The target is a TraR/DksA family transcriptional regulator from Thermodesulfobacteriota.

Target sequence: MSDHEEIVKKLNLKKQELEERLDRVEDSLRKTHAKDWSEQAQERENEEVVEKLDESLRIELNQIYKALSRVEKNEYGVCDVCDGQIRVERLEALPYTNRCFNCASELE

Starting minibinder sequence: SLRMRKFMLLLEIFYYYKEELLEEGTEESIRKIREAAKLLILFAMGKMSADKVMEEMYKIAHQ

Predicted complex (target, then binder):
């Protein structure tokens, strides 16, 4: 099994996990809110935490979708800057990256 | 600096493996985390290249 194939399998599993988490988070956001001022203040703080989680999940899902799009285009693992191969050791840890180690190290 | 930026990139990779190994939670996983951390120290001391650190961390994580 190629190193990219295993990473792509992990990306798809992560996608499914995050989609399920996002569904649960967004269900929580649709619930009717508290009926009095004390509960509303506390619930507002909880909603802000949940909203930040929702945003974070959407950002990571978008990165996964972009990575999987690159897989479909046969561009996964190719550095945007130098067109060289991104090391599998780096892709396993940072599956969304578009930059090889050297090009990433030279960014400002 | 370039060396500091390279160190930070290696640290990102290390945190990925550390998280995976902590989910296992065994004494061997903790030892693997320690060994991987030593590679970062070797890089910081100029005794190991970034490529070698990445290769060795991968080997440790997949033992």
């Amino acid at each position: 099994m190629s190193d990219h194939e295993e990473i792509v399998k992990k990306l798809n599993l992560k996608k499914q996990e995050l989609e399920e988490r996002l569904d649960r988070v967004e269900d929580s956001l649709r619930k009717t809110h508290a009926k009095d001022w004390s509960e509303q203040a506390q619930e507002r703080e909880n909603e802000e935490v949940v909203e930040k989680l929702d945003e974070s999940l959407r950002i990571e899902l978008n990165q996964i979708y972009k990575a999987l799009s690159r897989v479909e285009k046969n561009e996964y693992g190719v550095c945007d800057v130098c067109d060289g191969q991104i090391r599998v050791e780096r892709l396993e840890a940072l599956p969304y990256t578009n930059r090889c180690f050297n090009c990433a190290s030279e960014l400002e | 600096s370039l060396r500091m930026r390279k160190f930070m990139l290696l640290l990102e990779i290390f945190y990925y493996y550390k998280e995976e190994l902590l989910e296992e939670g065994t004494e061997e996983s903790i030892r693997k985390i320690r060994e991987a951390a030593k590679l970062l120290i070797l890089f910081a001391m100029g005794k190991m290249s970034a490529d070698k650190v990445m290769e060795e961390m991968y080997k440790i994580a997949h033992q």

All structures and effects on binding described here are computed predictions, not measurements.

What does valine in place of Ile13 do to the starting binder, the first parent?

Prediction: The modelled interaction gets much weaker. Ile13, on helix 1, lies against the target's Arg90 and Ala93, whereas the mutant has no reliable placement. Valine is just one carbon smaller, which suggests that this spot needs the full reach of isoleucine.

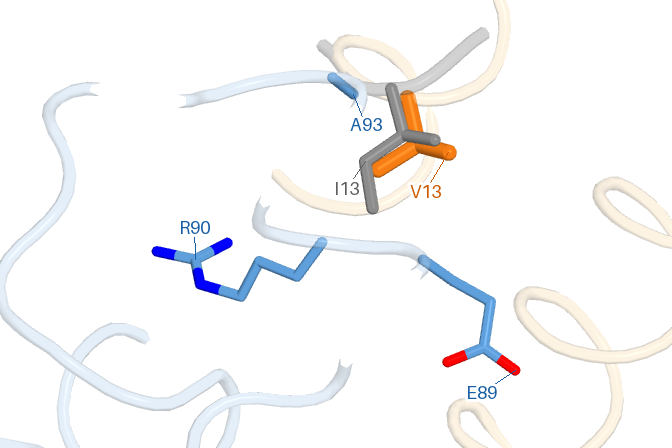
Valine (orange) in place of Ile13 (gray), with target residues Glu89, Arg90 and Ala93 in blue. Here and below, any dashes link polar atoms that lie close in one sampled model; the text goes by what most predictions agree on, which may be fewer bonds.

How does a mutant fare with alanine in place of Leu10 and leucine in place of Met54?

Prediction: It is expected to be a far weaker binder. Leu10 on helix 1 and Met54 on helix 3 both meet the target's Phe101, and Met54 also touches its Arg87. The mutant's position is uncertain, perhaps because the nonpolar cover around that ring is disturbed, but either change could be responsible.

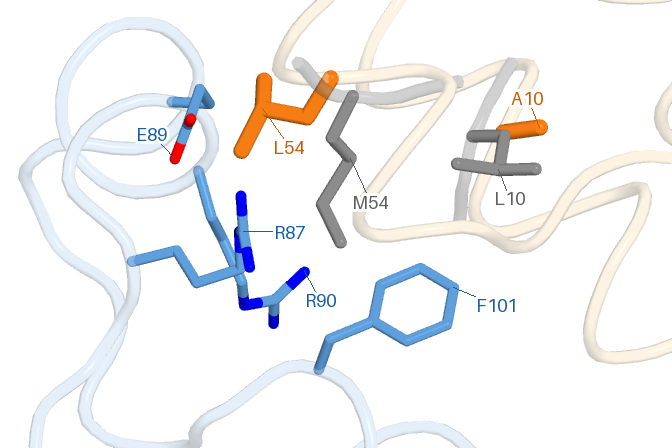
Alanine at 10 and leucine at 54, overlaid on the parent's pose, with target Arg87 and Phe101.

What follows from isoleucine in place of Leu9?

Prediction: This change is expected to hurt. Leu9 on helix 1 rests against target Phe101, Ala104 and Ser105, and no dependable contacts emerge for its replacement. The two side chains are similarly hydrophobic isomers, so shape is the likely issue.

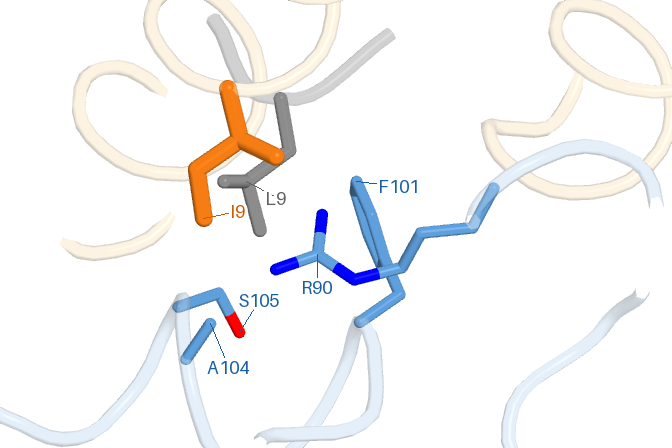
Isoleucine in place of Leu9, with target Phe101, Ala104 and Ser105.

What about phenylalanine in place of both Tyr16 and Met54?

Prediction: The pair is computed to be highly unfavorable. In the parent, Tyr16 on helix 1 touches target Glu92 and Ala93, while Met54 meets target Arg87 and Phe101. The mutant lacks a clear binding mode. A rigid ring may fit poorly where flexible methionine sits, though the loss of the hydroxyl at 16 is not tested separately.

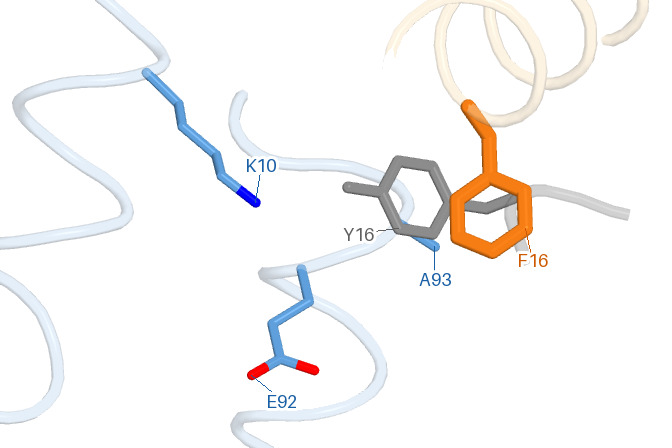
Phenylalanine in place of Tyr16, with target Lys10, Glu92 and Ala93.

How does the complex respond to glutamine in place of Leu10?

Prediction: This is predicted to destabilize the complex severely. Leucine gives target Phe101 a nonpolar neighbor, and with glutamine the binder cannot be placed with confidence. A polar amide probably gains too little beside the ring to repay its lost hydrogen bonds to water.

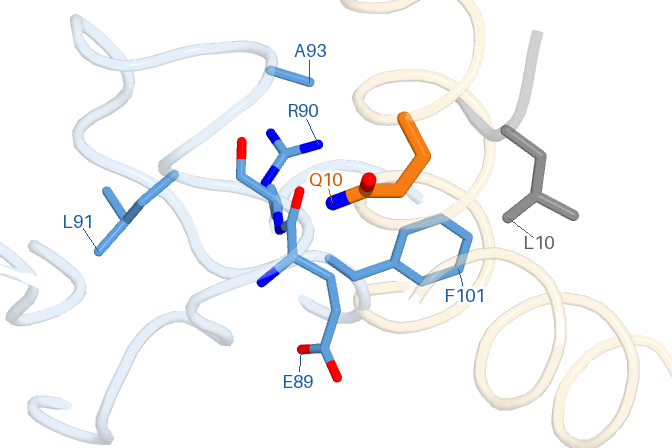
Glutamine in place of Leu10, laid onto the parent's pose, with target Arg90, Ala93 and Phe101.

What happens with proline in place of Ala50 and phenylalanine in place of Tyr58?

Prediction: The modelled interaction gets stronger, and this mutant becomes the parent. Both helix 3 positions keep their target partners: Phe101 for residue 50, and Glu89 and Glu92 for residue 58. Proline may stiffen the local backbone, and phenylalanine keeps a ring with no hydroxyl to bury, but the unchanged contacts do not reveal which matters.

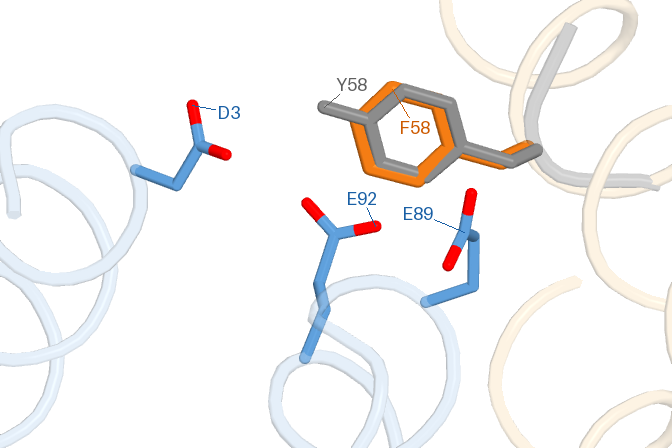
Phenylalanine in place of Tyr58, with target Glu89 and Glu92.

What is the effect of asparagine in place of His62?

Prediction: The change is expected to hurt greatly. His62 on helix 3 forms a hydrogen bond with target Glu92, while the mutant finds no well-defined position. Asparagine can also donate hydrogen bonds, but it may be too short to reach this carboxylate.

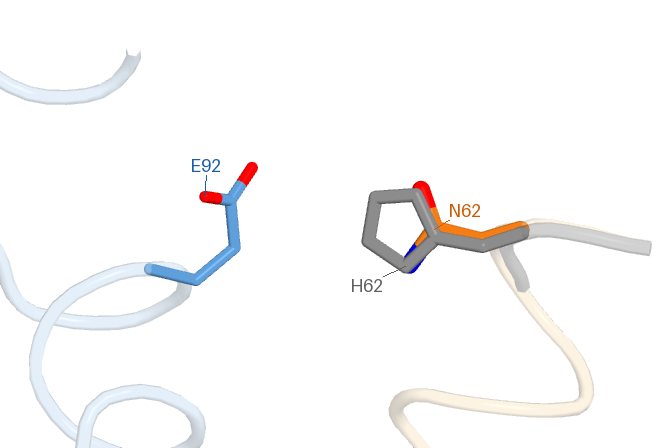
Asparagine in place of His62, with target Glu92.

How does the binder do with leucine in place of Ile13 and asparagine in place of Tyr17?

Prediction: It is expected to be a much weaker binder. In the parent, Ile13 contacts target Arg90 and Ala93, and Tyr17, a turn along helix 1, leans on target Glu92 and hydrogen-bonds to it. The mutant's contacts are unresolved. Altered branching at 13, shorter reach at 17, or both could account for the loss.

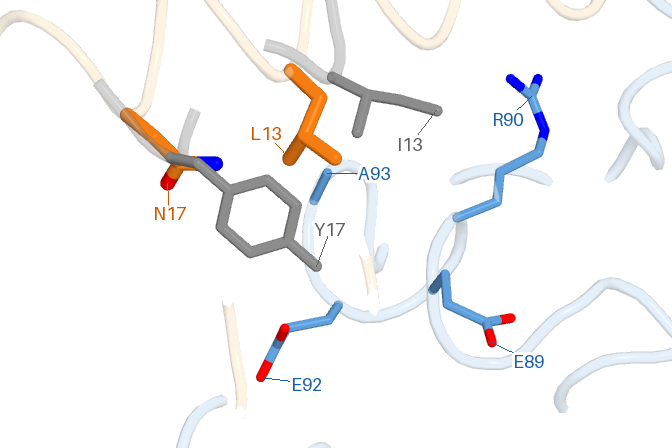
Leucine at 13 and asparagine at 17, superimposed on the parent's pose, with target Arg90, Glu92 and Ala93.

What does isoleucine in place of Lys6 do?

Prediction: It is computed to be strongly unfavorable. Lys6 on helix 1 lies along target Phe101 and Ser105, and the mutant yields no trustworthy arrangement. A flexible chain with a polar tip may suit this partly polar spot better than a branched hydrocarbon.

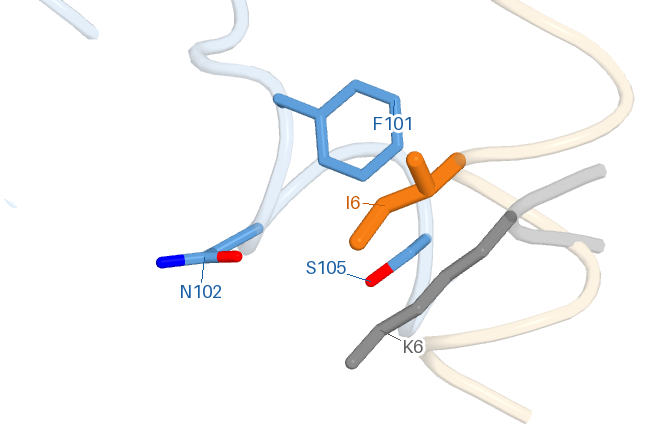
Isoleucine in place of Lys6, overlaid on the parent's pose, with target Phe101, Asn102 and Ser105.

What comes of valine in place of Pro50 and isoleucine in place of Met54?

Prediction: The modelled interaction gets far weaker. Both parent residues touch target Phe101, with Met54 also reaching target Arg87, and the mutant has no settled orientation. Unbranched methionine may fit this space best, but each replacement of it so far comes with a second change, so the case is unproven.

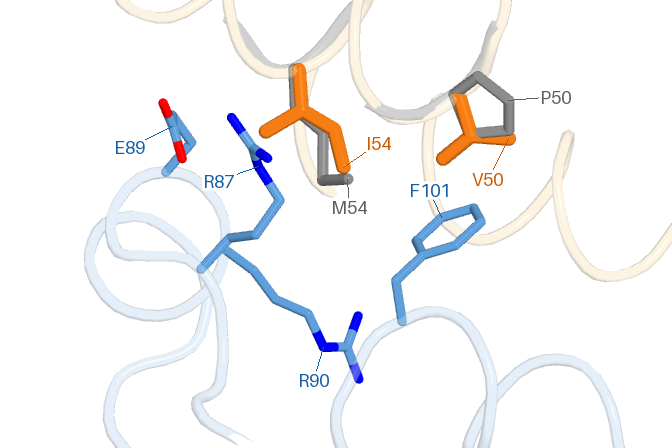
Valine at 50 and isoleucine at 54, laid onto the parent's pose, with target Arg87 and Phe101.

What about alanine in place of Glu12 and glutamate in place of Tyr17?

Prediction: Together they are predicted to destabilize the complex greatly. Glu12 on helix 1 rests on target Leu94 and Tyr17 hydrogen-bonds to target Glu92, whereas neither replacement can be located reliably. Alanine offers less surface, and a new carboxylate could repel Glu92, so either may contribute.

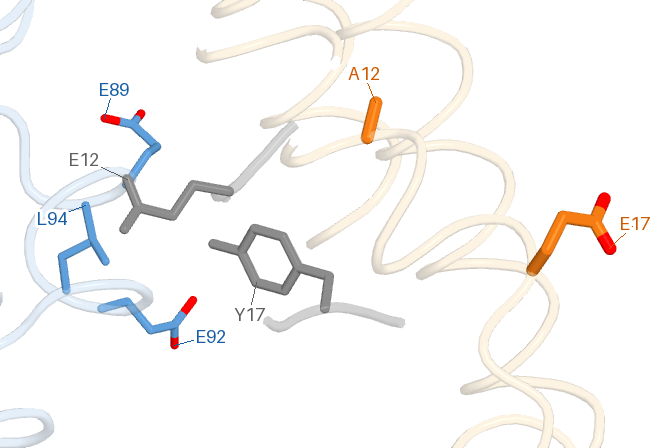
Alanine at 12 and glutamate at 17, set on the parent's pose, with target Glu89, Glu92 and Leu94.

How does a mutant fare with glycine in place of Tyr16 and lysine in place of Glu19?

Prediction: The pair is expected to help, and both helix 1 changes are carried forward. Tyr16 lies against target Glu92 and Ala93, while glycine only grazes Ala93. Glu19 has no lasting partner, but lysine forms a salt bridge with target Glu60.

Nearby, binder Ile13 gains contact with target Leu94 and Phe101, and binder Tyr17 trades its hydrogen bond to target Glu92 for one to the backbone of Glu89. Binder Arg5 loses its hydrogen bond to the backbone of target Leu107. Removing the bulky ring may let the helix settle differently, but that cannot be separated from the effect of the new charge.

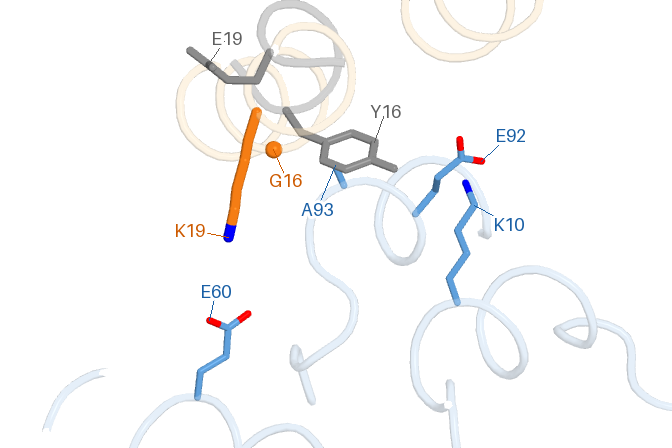
Glycine at 16 and lysine at 19, with target Glu60, Glu92 and Ala93.

What happens with arginine in place of Met8?

Prediction: The mutant is expected to be a much weaker binder. Neither side chain at this helix 1 position touches the target consistently. Binder Arg5 loses its contact with target Ser105, but that hardly explains so large an effect.

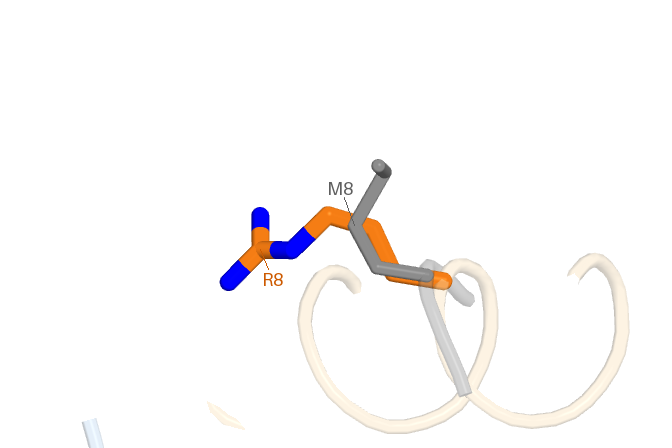
Arginine in place of Met8, with no target residue close enough to draw.

What follows from asparagine in place of Leu9 and tyrosine in place of Leu10?

Prediction: These changes are computed to be very unfavorable. Both leucines contact target Phe101, and Leu9 also meets target Ala104 and Ser105. No convincing complex emerges for the mutant. Polarity at 9 or extra bulk at 10 could spoil the packing around the ring.

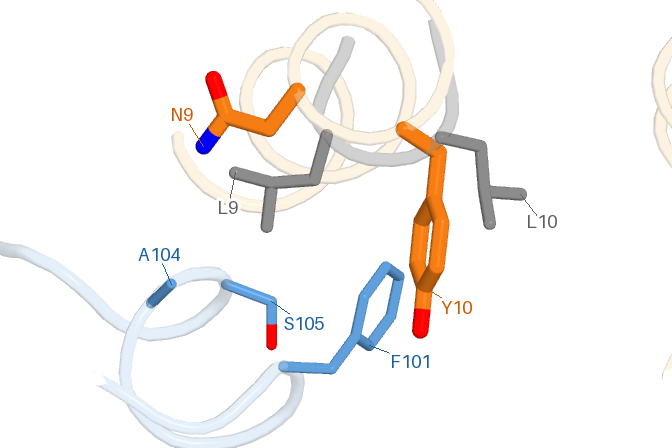
Asparagine at 9 and tyrosine at 10, overlaid on the parent's pose, with target Phe101, Ala104 and Ser105.

What is the effect of isoleucine in place of Glu20?

Prediction: It is predicted to stabilize the complex, and the mutant becomes the parent. Glu20 on helix 1 holds a negative charge near target Glu92. Isoleucine instead nestles against that residue, and binder Tyr17 regains its hydrogen bond to it. Relief of repulsion and added packing probably both contribute.

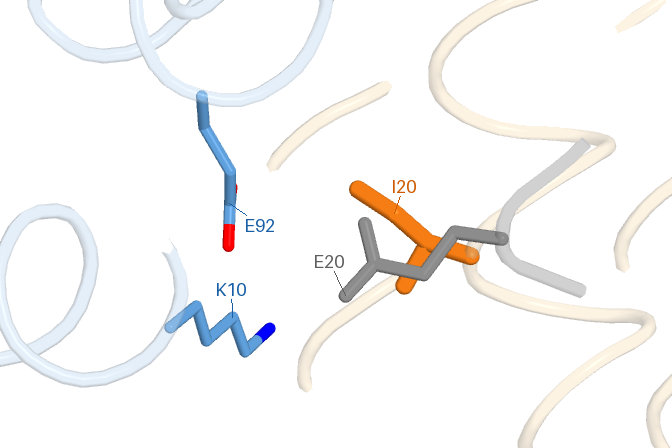
Isoleucine in place of Glu20, with target Lys10 and Glu92.

On this parent, what does arginine in place of Met8 do?

Prediction: The change is computed to be about neutral and is not kept. Again, neither residue has a steady target partner. The contacts do not explain why the same change is so costly on the previous parent, a caution against assuming that a result transfers between backgrounds.

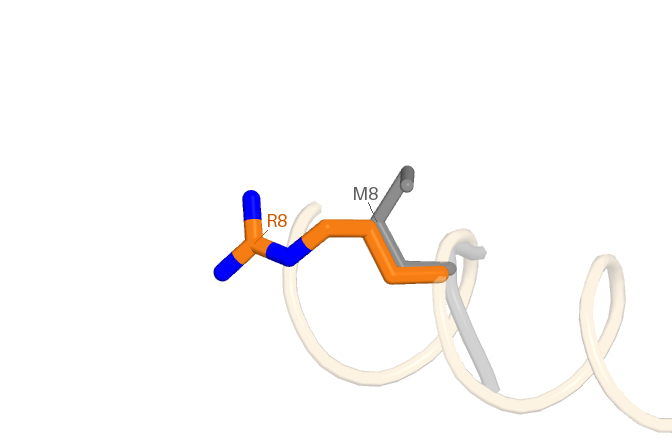
Arginine in place of Met8, with no target residue within drawing range.

How does the complex respond to leucine in place of Glu12 and arginine in place of Ile13?

Prediction: The modelled interaction gets much weaker. Glu12 touches target Leu94, and Ile13 now sits among target Arg90, Ala93, Leu94 and Phe101. Where the mutant would dock is unclear. Arginine plausibly brings too much bulk and charge to a largely nonpolar site beside Arg90, although the change at 12 may share the blame.

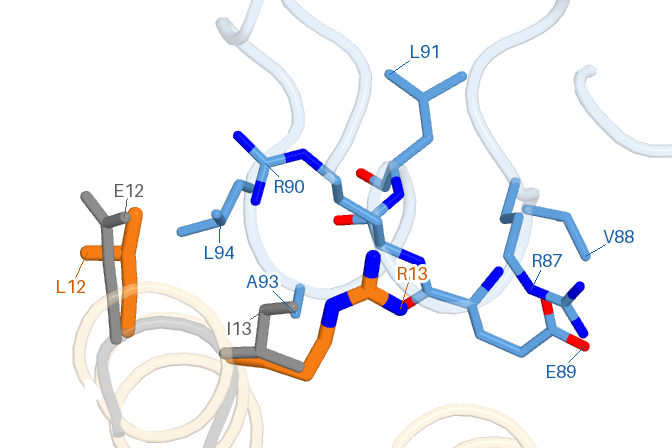
Leucine at 12 and arginine at 13, laid onto the parent's pose, with target Arg90, Ala93 and Leu94.

What comes of glutamine in place of Lys6 and valine in place of Leu9?

Prediction: The modelled interaction stays about the same, and the parent is retained. Both new residues keep target Phe101 but give up Ser105, and valine still touches target Ala104. Binder Ile13 loses target Leu94 and Phe101. At least in this combination, position 6 needs no positive charge and position 9 accepts branching next to the backbone, so such branching alone is unlikely to explain the earlier result with isoleucine at 9.

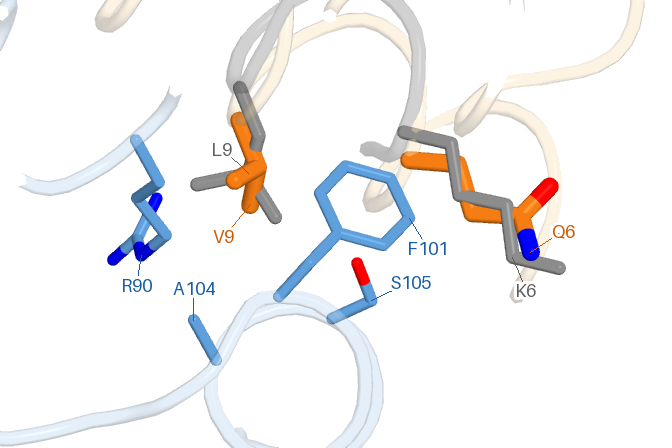
Glutamine at 6 and valine at 9, with target Phe101, Ala104 and Ser105.

The best design overall carries Gly16, Lys19, Ile20, Pro50 and Phe58. It is expected to be a far stronger binder than the start, and its interface is predicted with confidence.

Final sequence: SLRMRKFMLLLEIFYGYKKILLEEGTEESIRKIREAAKLLILFAMGKMSPDKVMEEMFKIAHQ

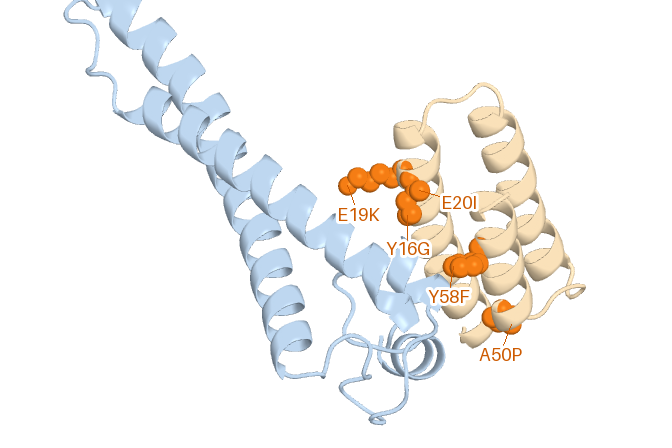
The whole final complex, with the target in pale blue, the binder in pale orange and the side chains that differ from the start as orange spheres.

The predictions favor a binder whose helices 1 and 3 surround target Phe101 with well-fitted nonpolar side chains: Leu9, Leu10, Ile13, Pro50 and Met54. Position 6 appears to suit a flexible side chain with a polar end. Around target Glu89 and Glu92, the favored design offers hydrogen bonds from Tyr17 and His62 and uncharged packing from Ile20 and Phe58. Binder Asp51 and Glu55 form salt bridges with target Arg87, as binder Arg5 does with target Glu108. Glycine at 16 and lysine at 19 are favored as a pair, but in the final model Lys19 lies near the like charge of target Lys14, so its bridge to target Glu60 should not be relied on.

The predictions argue most directly against shortening binder Ile13 or His62, making Leu10 polar, putting isoleucine at 6 or 9, and leaving a negative charge at 20 beside target Glu92. Replacing binder Tyr17 or Met54 also looks risky, though that evidence comes only from paired changes.